Nanobody design against a Cyanovirin-N domain-containing protein from Emmonsia crescens

Target sequence: MKIFLPFALALISLGPKTVAAECYAQEGSEHCADRRSVYDSVNDYCIANFNSHANGGYKVYTYRTGKVIISHIGTWNSASECMTAGYSVLSDCYGLKDGGGWVGNGKSFNIQYCDLK

Starting nanobody, numbered sequentially along the chain: QVQLVESGGGSVQAGGSLRLSCAASGYTDSLLEVAWFRQAPGKGDERVAVIFPENGVTNYADSVKGRFTISQDNAKNTVYLQMNSLKPEDTALYYCASGGFDSPSSDWDNWGQGTQVTVSS

All structures and outcomes here were computed by a predictive model, and binding was never measured.

1. The first candidate carried S103D/D107N in the nanobody's CDR3. S103 made a backbone hydrogen bond with target R35, while D107 had no stable contact. The pair was predicted to be deleterious. D103 kept its bond and N107 gained one to the backbone of target S91, so the contacts did not explain the decline.

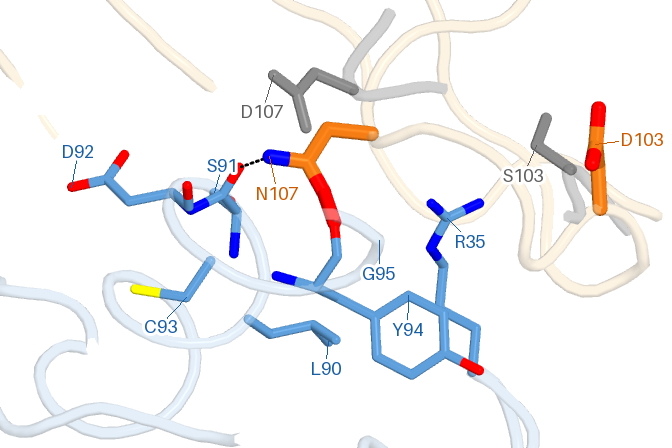
S103D/D107N near target R35 and S91, with old side chains gray, new ones orange and target residues blue. Here and below, any dashes link polar atoms that lie close in one sampled model; the discussion ignores those that don't recur across predictions.

2. E54A/F101I changed the starting design in CDR2 and CDR3. E54 formed a salt bridge with target R36, F101 lay against that arginine, and both touched target Y39. Predicted affinity decreased sharply. No reliable binding mode emerged, perhaps because a charge pair and an aromatic surface were lost together.

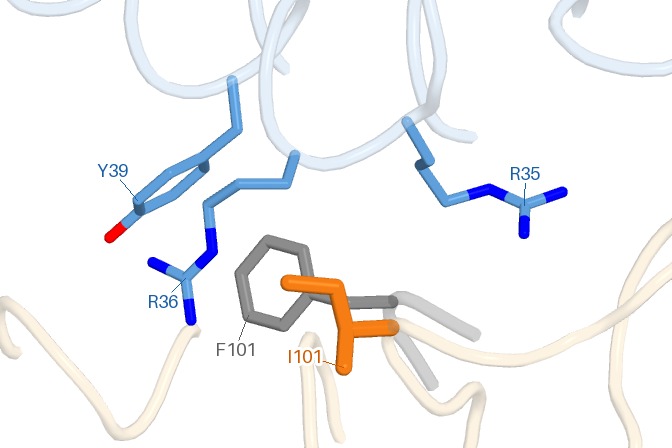
F101I overlaid on the earlier pose, with target R35, R36 and Y39.

3. E54Y/S106N replaced the same glutamate, along with a CDR3 serine that grazed target R35. This candidate was expected to be a much weaker binder. Its placement was uncertain; tyrosine cannot form a salt bridge, though S106N may also have contributed.

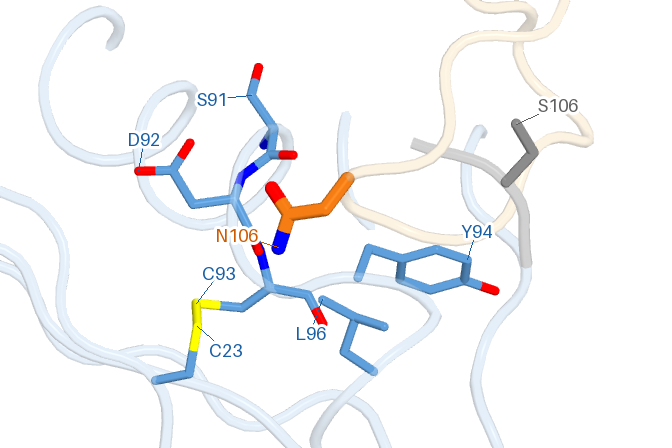
S106N overlaid on the earlier pose, near target D92 and Y94.

4. In F52M/P104V, the CDR2 phenylalanine had rested on target Y87, and the CDR3 proline had only brushed target R35. The mutations were predicted to destabilize the complex severely. The model could not settle on an interface, possibly because flexible methionine substitutes poorly for a flat ring.

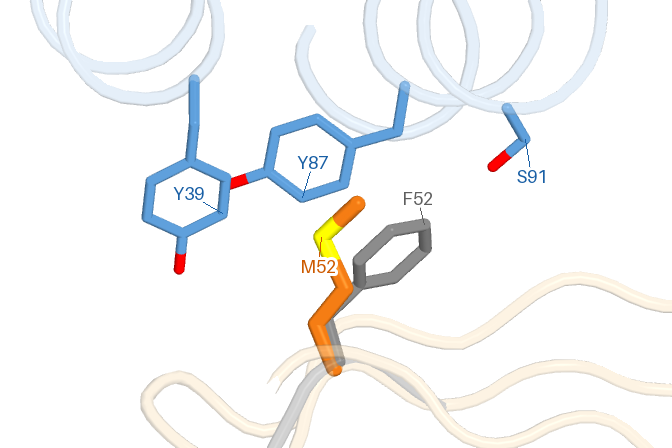
F52M overlaid on the earlier pose, with target Y39, Y87 and S91.

5. F52I/F101V exchanged both phenylalanines, one on target Y87 and one on target R36 and Y39, for branched side chains. Predicted affinity fell steeply, leaving no dependable pose. Hydrophobic character alone seemed insufficient at one or both sites.

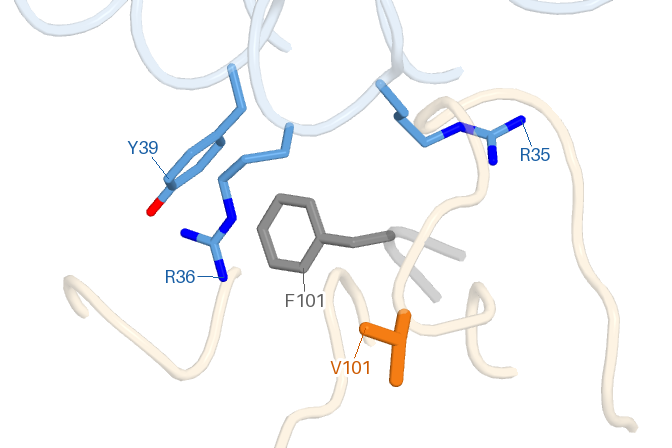
F101V overlaid on the earlier pose, beside target R35, R36 and Y39.

6. P104S/S106A altered two CDR3 residues that lightly touched target R35. The pair was predicted to be beneficial and became the current lead. Both still grazed that arginine, with S104 also brushing target G95 and A106 target Y94, while nanobody T58 lost its backbone hydrogen bond to target T84. Such faint contacts explained little, though removing proline may have let the loop settle differently.

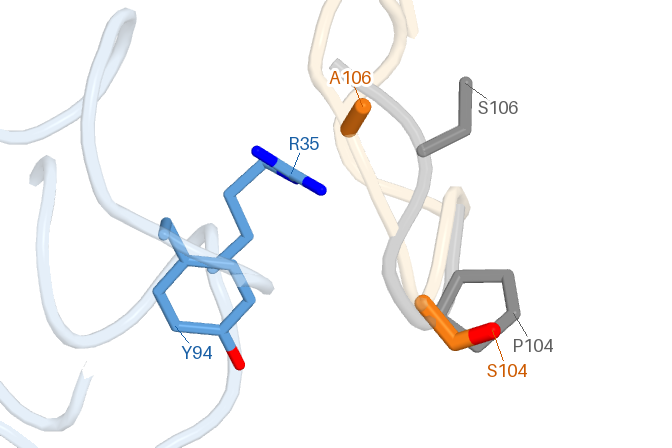
P104S/S106A with target R35 and Y94.

7. S103Q/A106E lengthened two side chains in the new lead. S103 had a backbone hydrogen bond with target R35, and A106 skimmed target R35 and Y94. The change was predicted to be strongly deleterious. No trustworthy pose remained; crowding, or an acid close to target D92, might have been responsible.

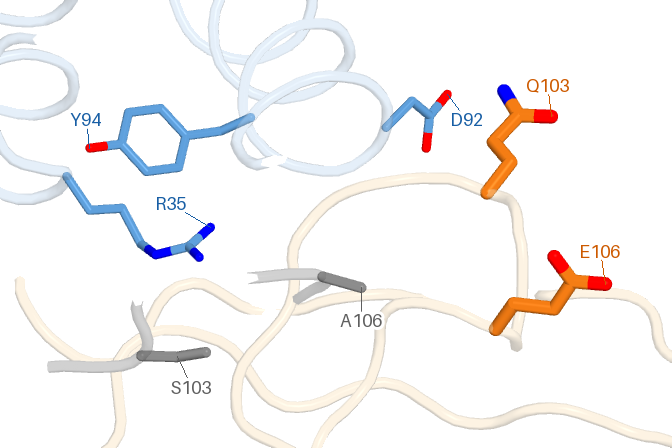
S103Q/A106E overlaid on the earlier pose, with target R35, D92 and Y94.

8. F52I/N55K changed two CDR2 residues. F52 leaned on target Y87, and N55 hydrogen-bonded to target Y39 and Y87. The candidate was expected to bind far more weakly than the current lead. It could not be placed reliably, plausibly because both contacts with that shared tyrosine were disturbed.

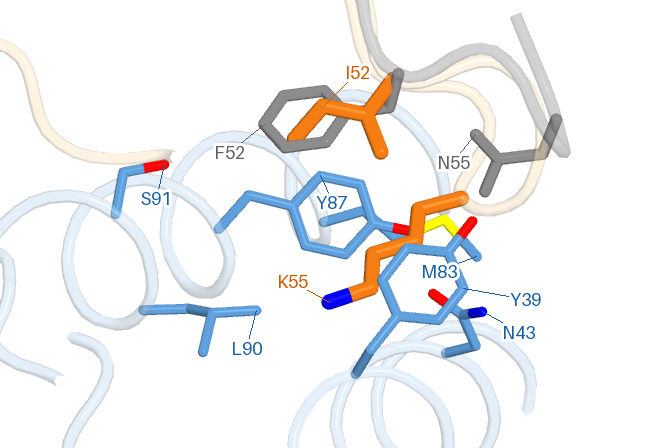
F52I/N55K overlaid on the earlier pose, near target Y39 and Y87.

9. E54M/N55K replaced the salt-bridge partner of target R36 and the asparagine linking target Y39 and Y87. A large decrease in affinity was predicted, with no well-defined interface. Removing an acid and adding a base probably made CDR2 a poorer match for the arginine.

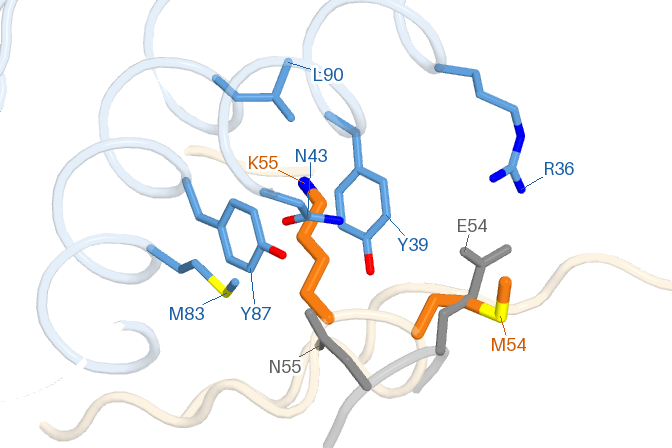
E54M/N55K overlaid on the earlier pose, with target R36, Y39 and Y87.

10. F101I/S104R altered the ring lying on target R36 and Y39 and the serine grazing target R35 and G95. This was predicted to destabilize the complex greatly. The pose was unreliable, and either the missing ring or a new positive charge near the target's arginines could have been the cause.

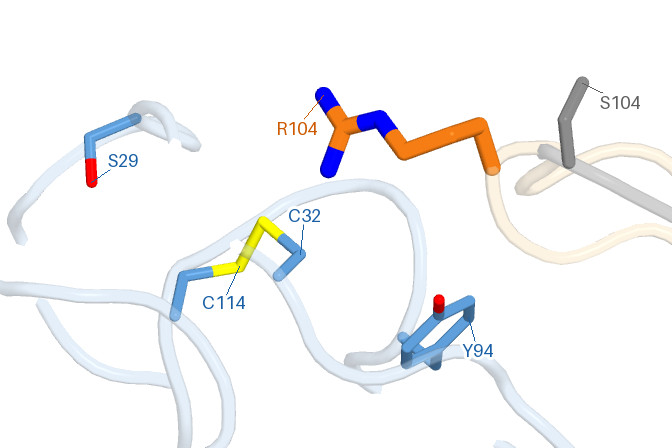
S104R with target S29, C32, Y94 and C114.

11. N59R/F101G combined a mutation in CDR2, where N59 touched target T84, with removal of the side chain covering target R36 and Y39. The candidate was expected to be a far weaker binder. No convincing complex formed in the model; glycine would leave a gap and loosen CDR3, although the arginine's role could not be separated.

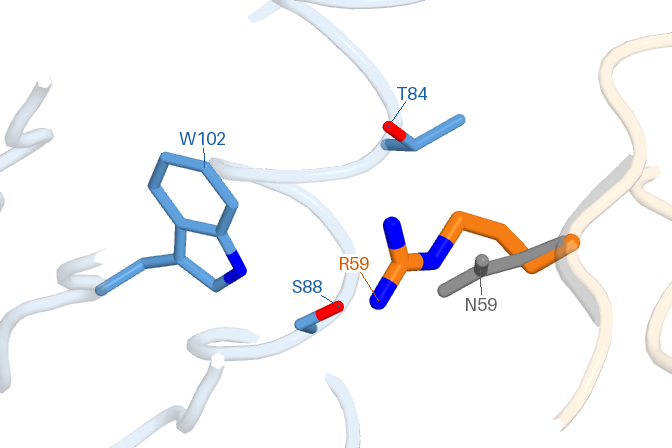
N59R overlaid on the earlier pose, with target T84, S88 and W102.

12. N59G/F101Y removed the side chain touching target T84 and added a hydroxyl to the ring facing target R36 and Y39. Predicted affinity dropped substantially, and the binding mode was unresolved. Keeping a ring was therefore not enough: the hydroxyl may have fitted poorly, or N59 may have mattered in its own right.

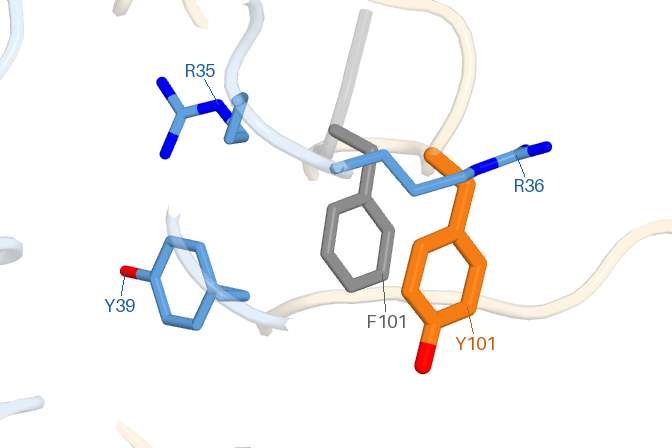
F101Y with target R35, R36 and Y39.

13. N55H/G100S changed the asparagine bonded to target Y39 and Y87 and a CDR3 glycine whose backbone bonded to target R35. The pair was predicted to be deleterious. On the target, H55 contacted Y39, N43 and M83 and hydrogen-bonded to N43, S100 only grazed R35, and T84 gained a contact from nanobody V57. These additions apparently did not repay the original hydrogen bonds.

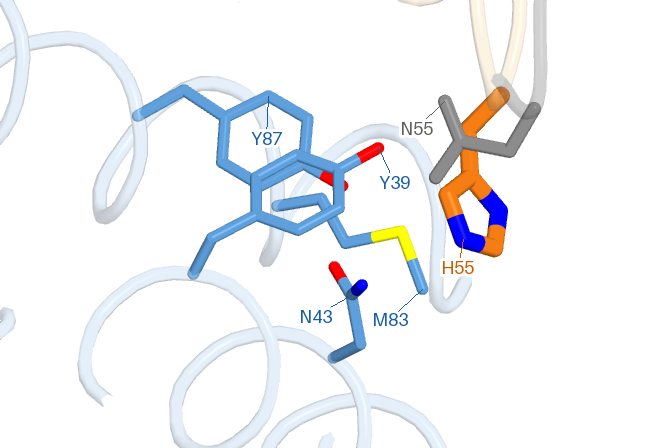
N55H among target Y39, N43, M83 and Y87.

14. V57I/S103N modified a CDR2 valine nestled against target S80, M83 and Y87, and the serine with a backbone bond to target R35. Predicted affinity increased, and this candidate became the current lead. I57 also reached target T84, and N103 kept the backbone bond, although nanobody G100 lost its own. The extra carbon may have covered the helix better, but neither mutation was tested alone.

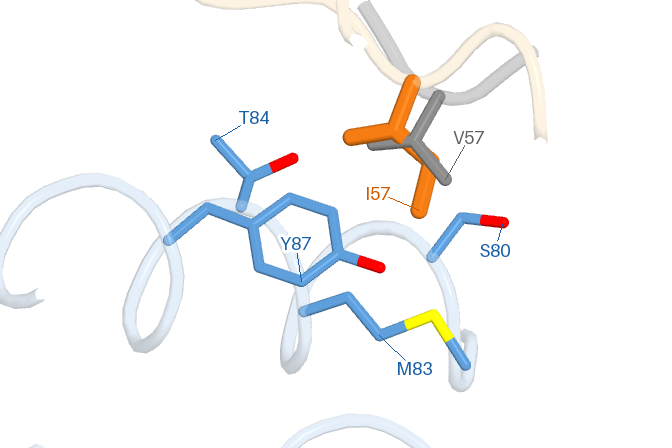
V57I with target S80, M83, T84 and Y87.

15. F52V/N55I put branched hydrophobic residues in place of the ring on target Y87 and the amide bonded to target Y39 and Y87. The effect was predicted to be severely deleterious. No pose could be trusted, perhaps because valine covers less surface and isoleucine's side chain cannot hydrogen-bond.

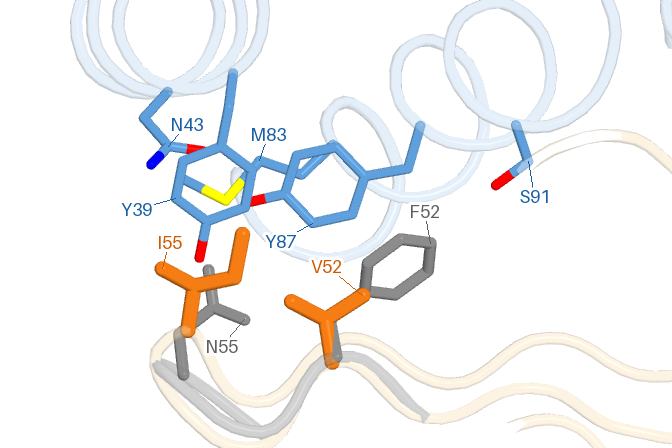
F52V/N55I overlaid on the earlier pose, near target Y39 and Y87.

16. E33I/F101L replaced a CDR1 glutamate hydrogen-bonded to target S91 and the phenylalanine on target R36 and Y39. The mutations were predicted to destabilize the complex markedly. The interface became uncertain, consistent with losing a polar anchor, a flat packing surface, or both.

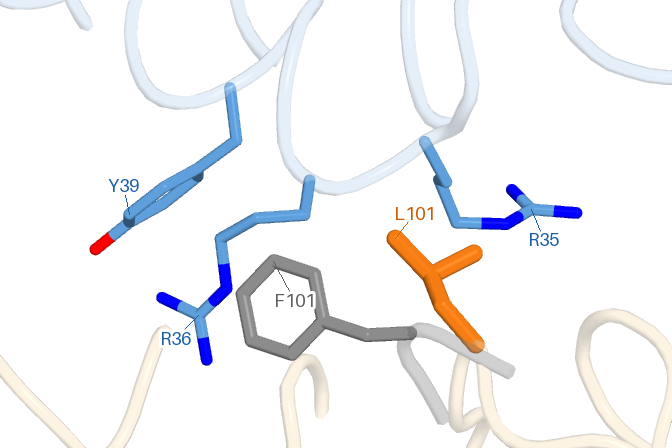
F101L overlaid on the earlier pose, with target R35, R36 and Y39.

17. E54D/F101K changed both residues that shared target R36 and Y39. Predicted affinity decreased greatly, and no credible pose was found. Aspartate kept the charge but may have been too short, while lysine would bring a positive charge beside the target's arginines.

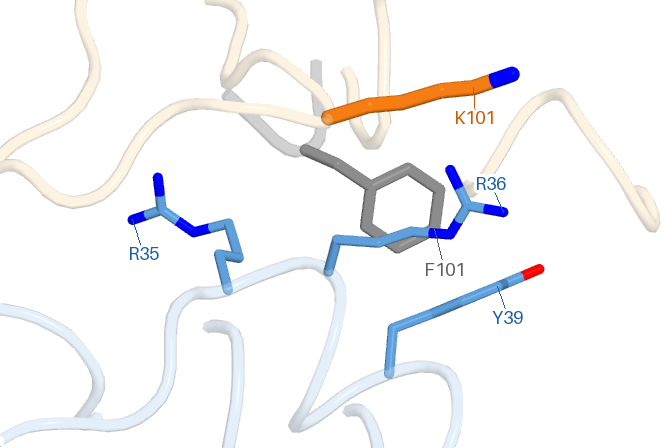
F101K with target R35, R36 and Y39.

18. G99I/S105G lay within CDR3, where G99 had no persistent contact and S105 made a backbone hydrogen bond with target R35. The pair was predicted to stabilize the complex and was carried forward. I99 packed against that arginine, plausibly along its aliphatic stem, while G105 kept the backbone bond, which needs no side chain. Their separate contributions were unknown.

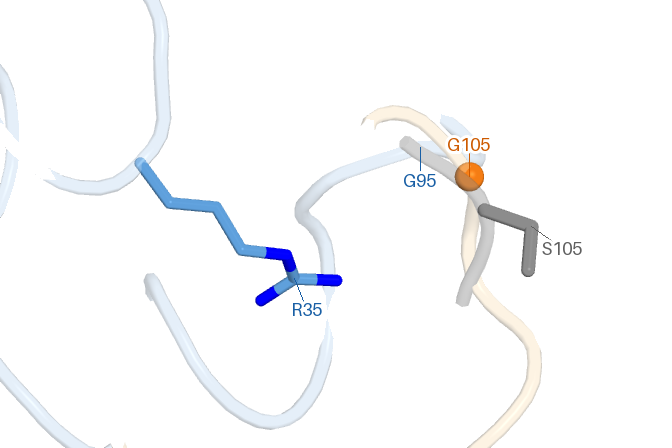
S105G with target R35 and G95.

The best design thus carried V57I/G99I/S103N/P104S/S105G/S106A. It had a confidently modelled interface and was expected to be a much stronger binder than the starting nanobody.

Final sequence: QVQLVESGGGSVQAGGSLRLSCAASGYTDSLLEVAWFRQAPGKGDERVAVIFPENGITNYADSVKGRFTISQDNAKNTVYLQMNSLKPEDTALYYCASIGFDNSGADWDNWGQGTQVTVSS

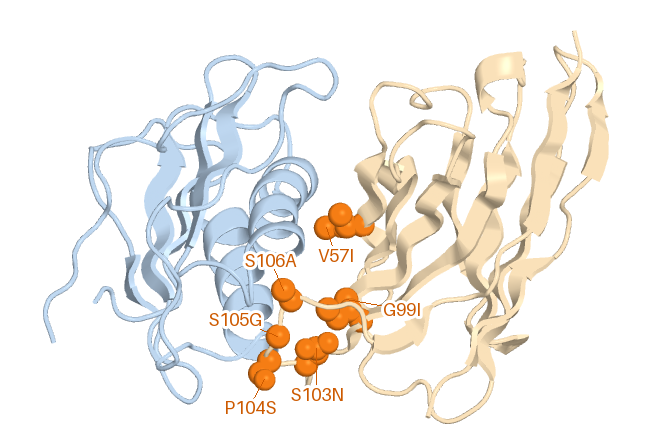
The final complex, with the target pale blue, the nanobody pale orange and mutated side chains as orange spheres.

The predictions favored a binder that gripped the target's helical surfaces around R35, R36, Y39 and Y87. Nanobody F52 and F101 supplied flat rings, E54 a long acid for target R36, and N55 an amide linking the two target tyrosines. Nanobody E33 and framework R47 provided polar partners for target S91 and D92, and N59 rested on target T84.

The favored nanobody also had aliphatic side chains at L32, I57 and I99, with I57 covering target S80, M83 and Y87. Its CDR3 held target R35 through backbone bonds at N103 and G105, and stayed small at positions 104 to 106, where A106 finally packed against target G95 and L96.

The predictions argued against replacing nanobody F52, E54, N55 or F101, even conservatively, and against long charged side chains in that short CDR3 stretch. Because every candidate carried paired mutations, these preferences remained inferences from recurring patterns.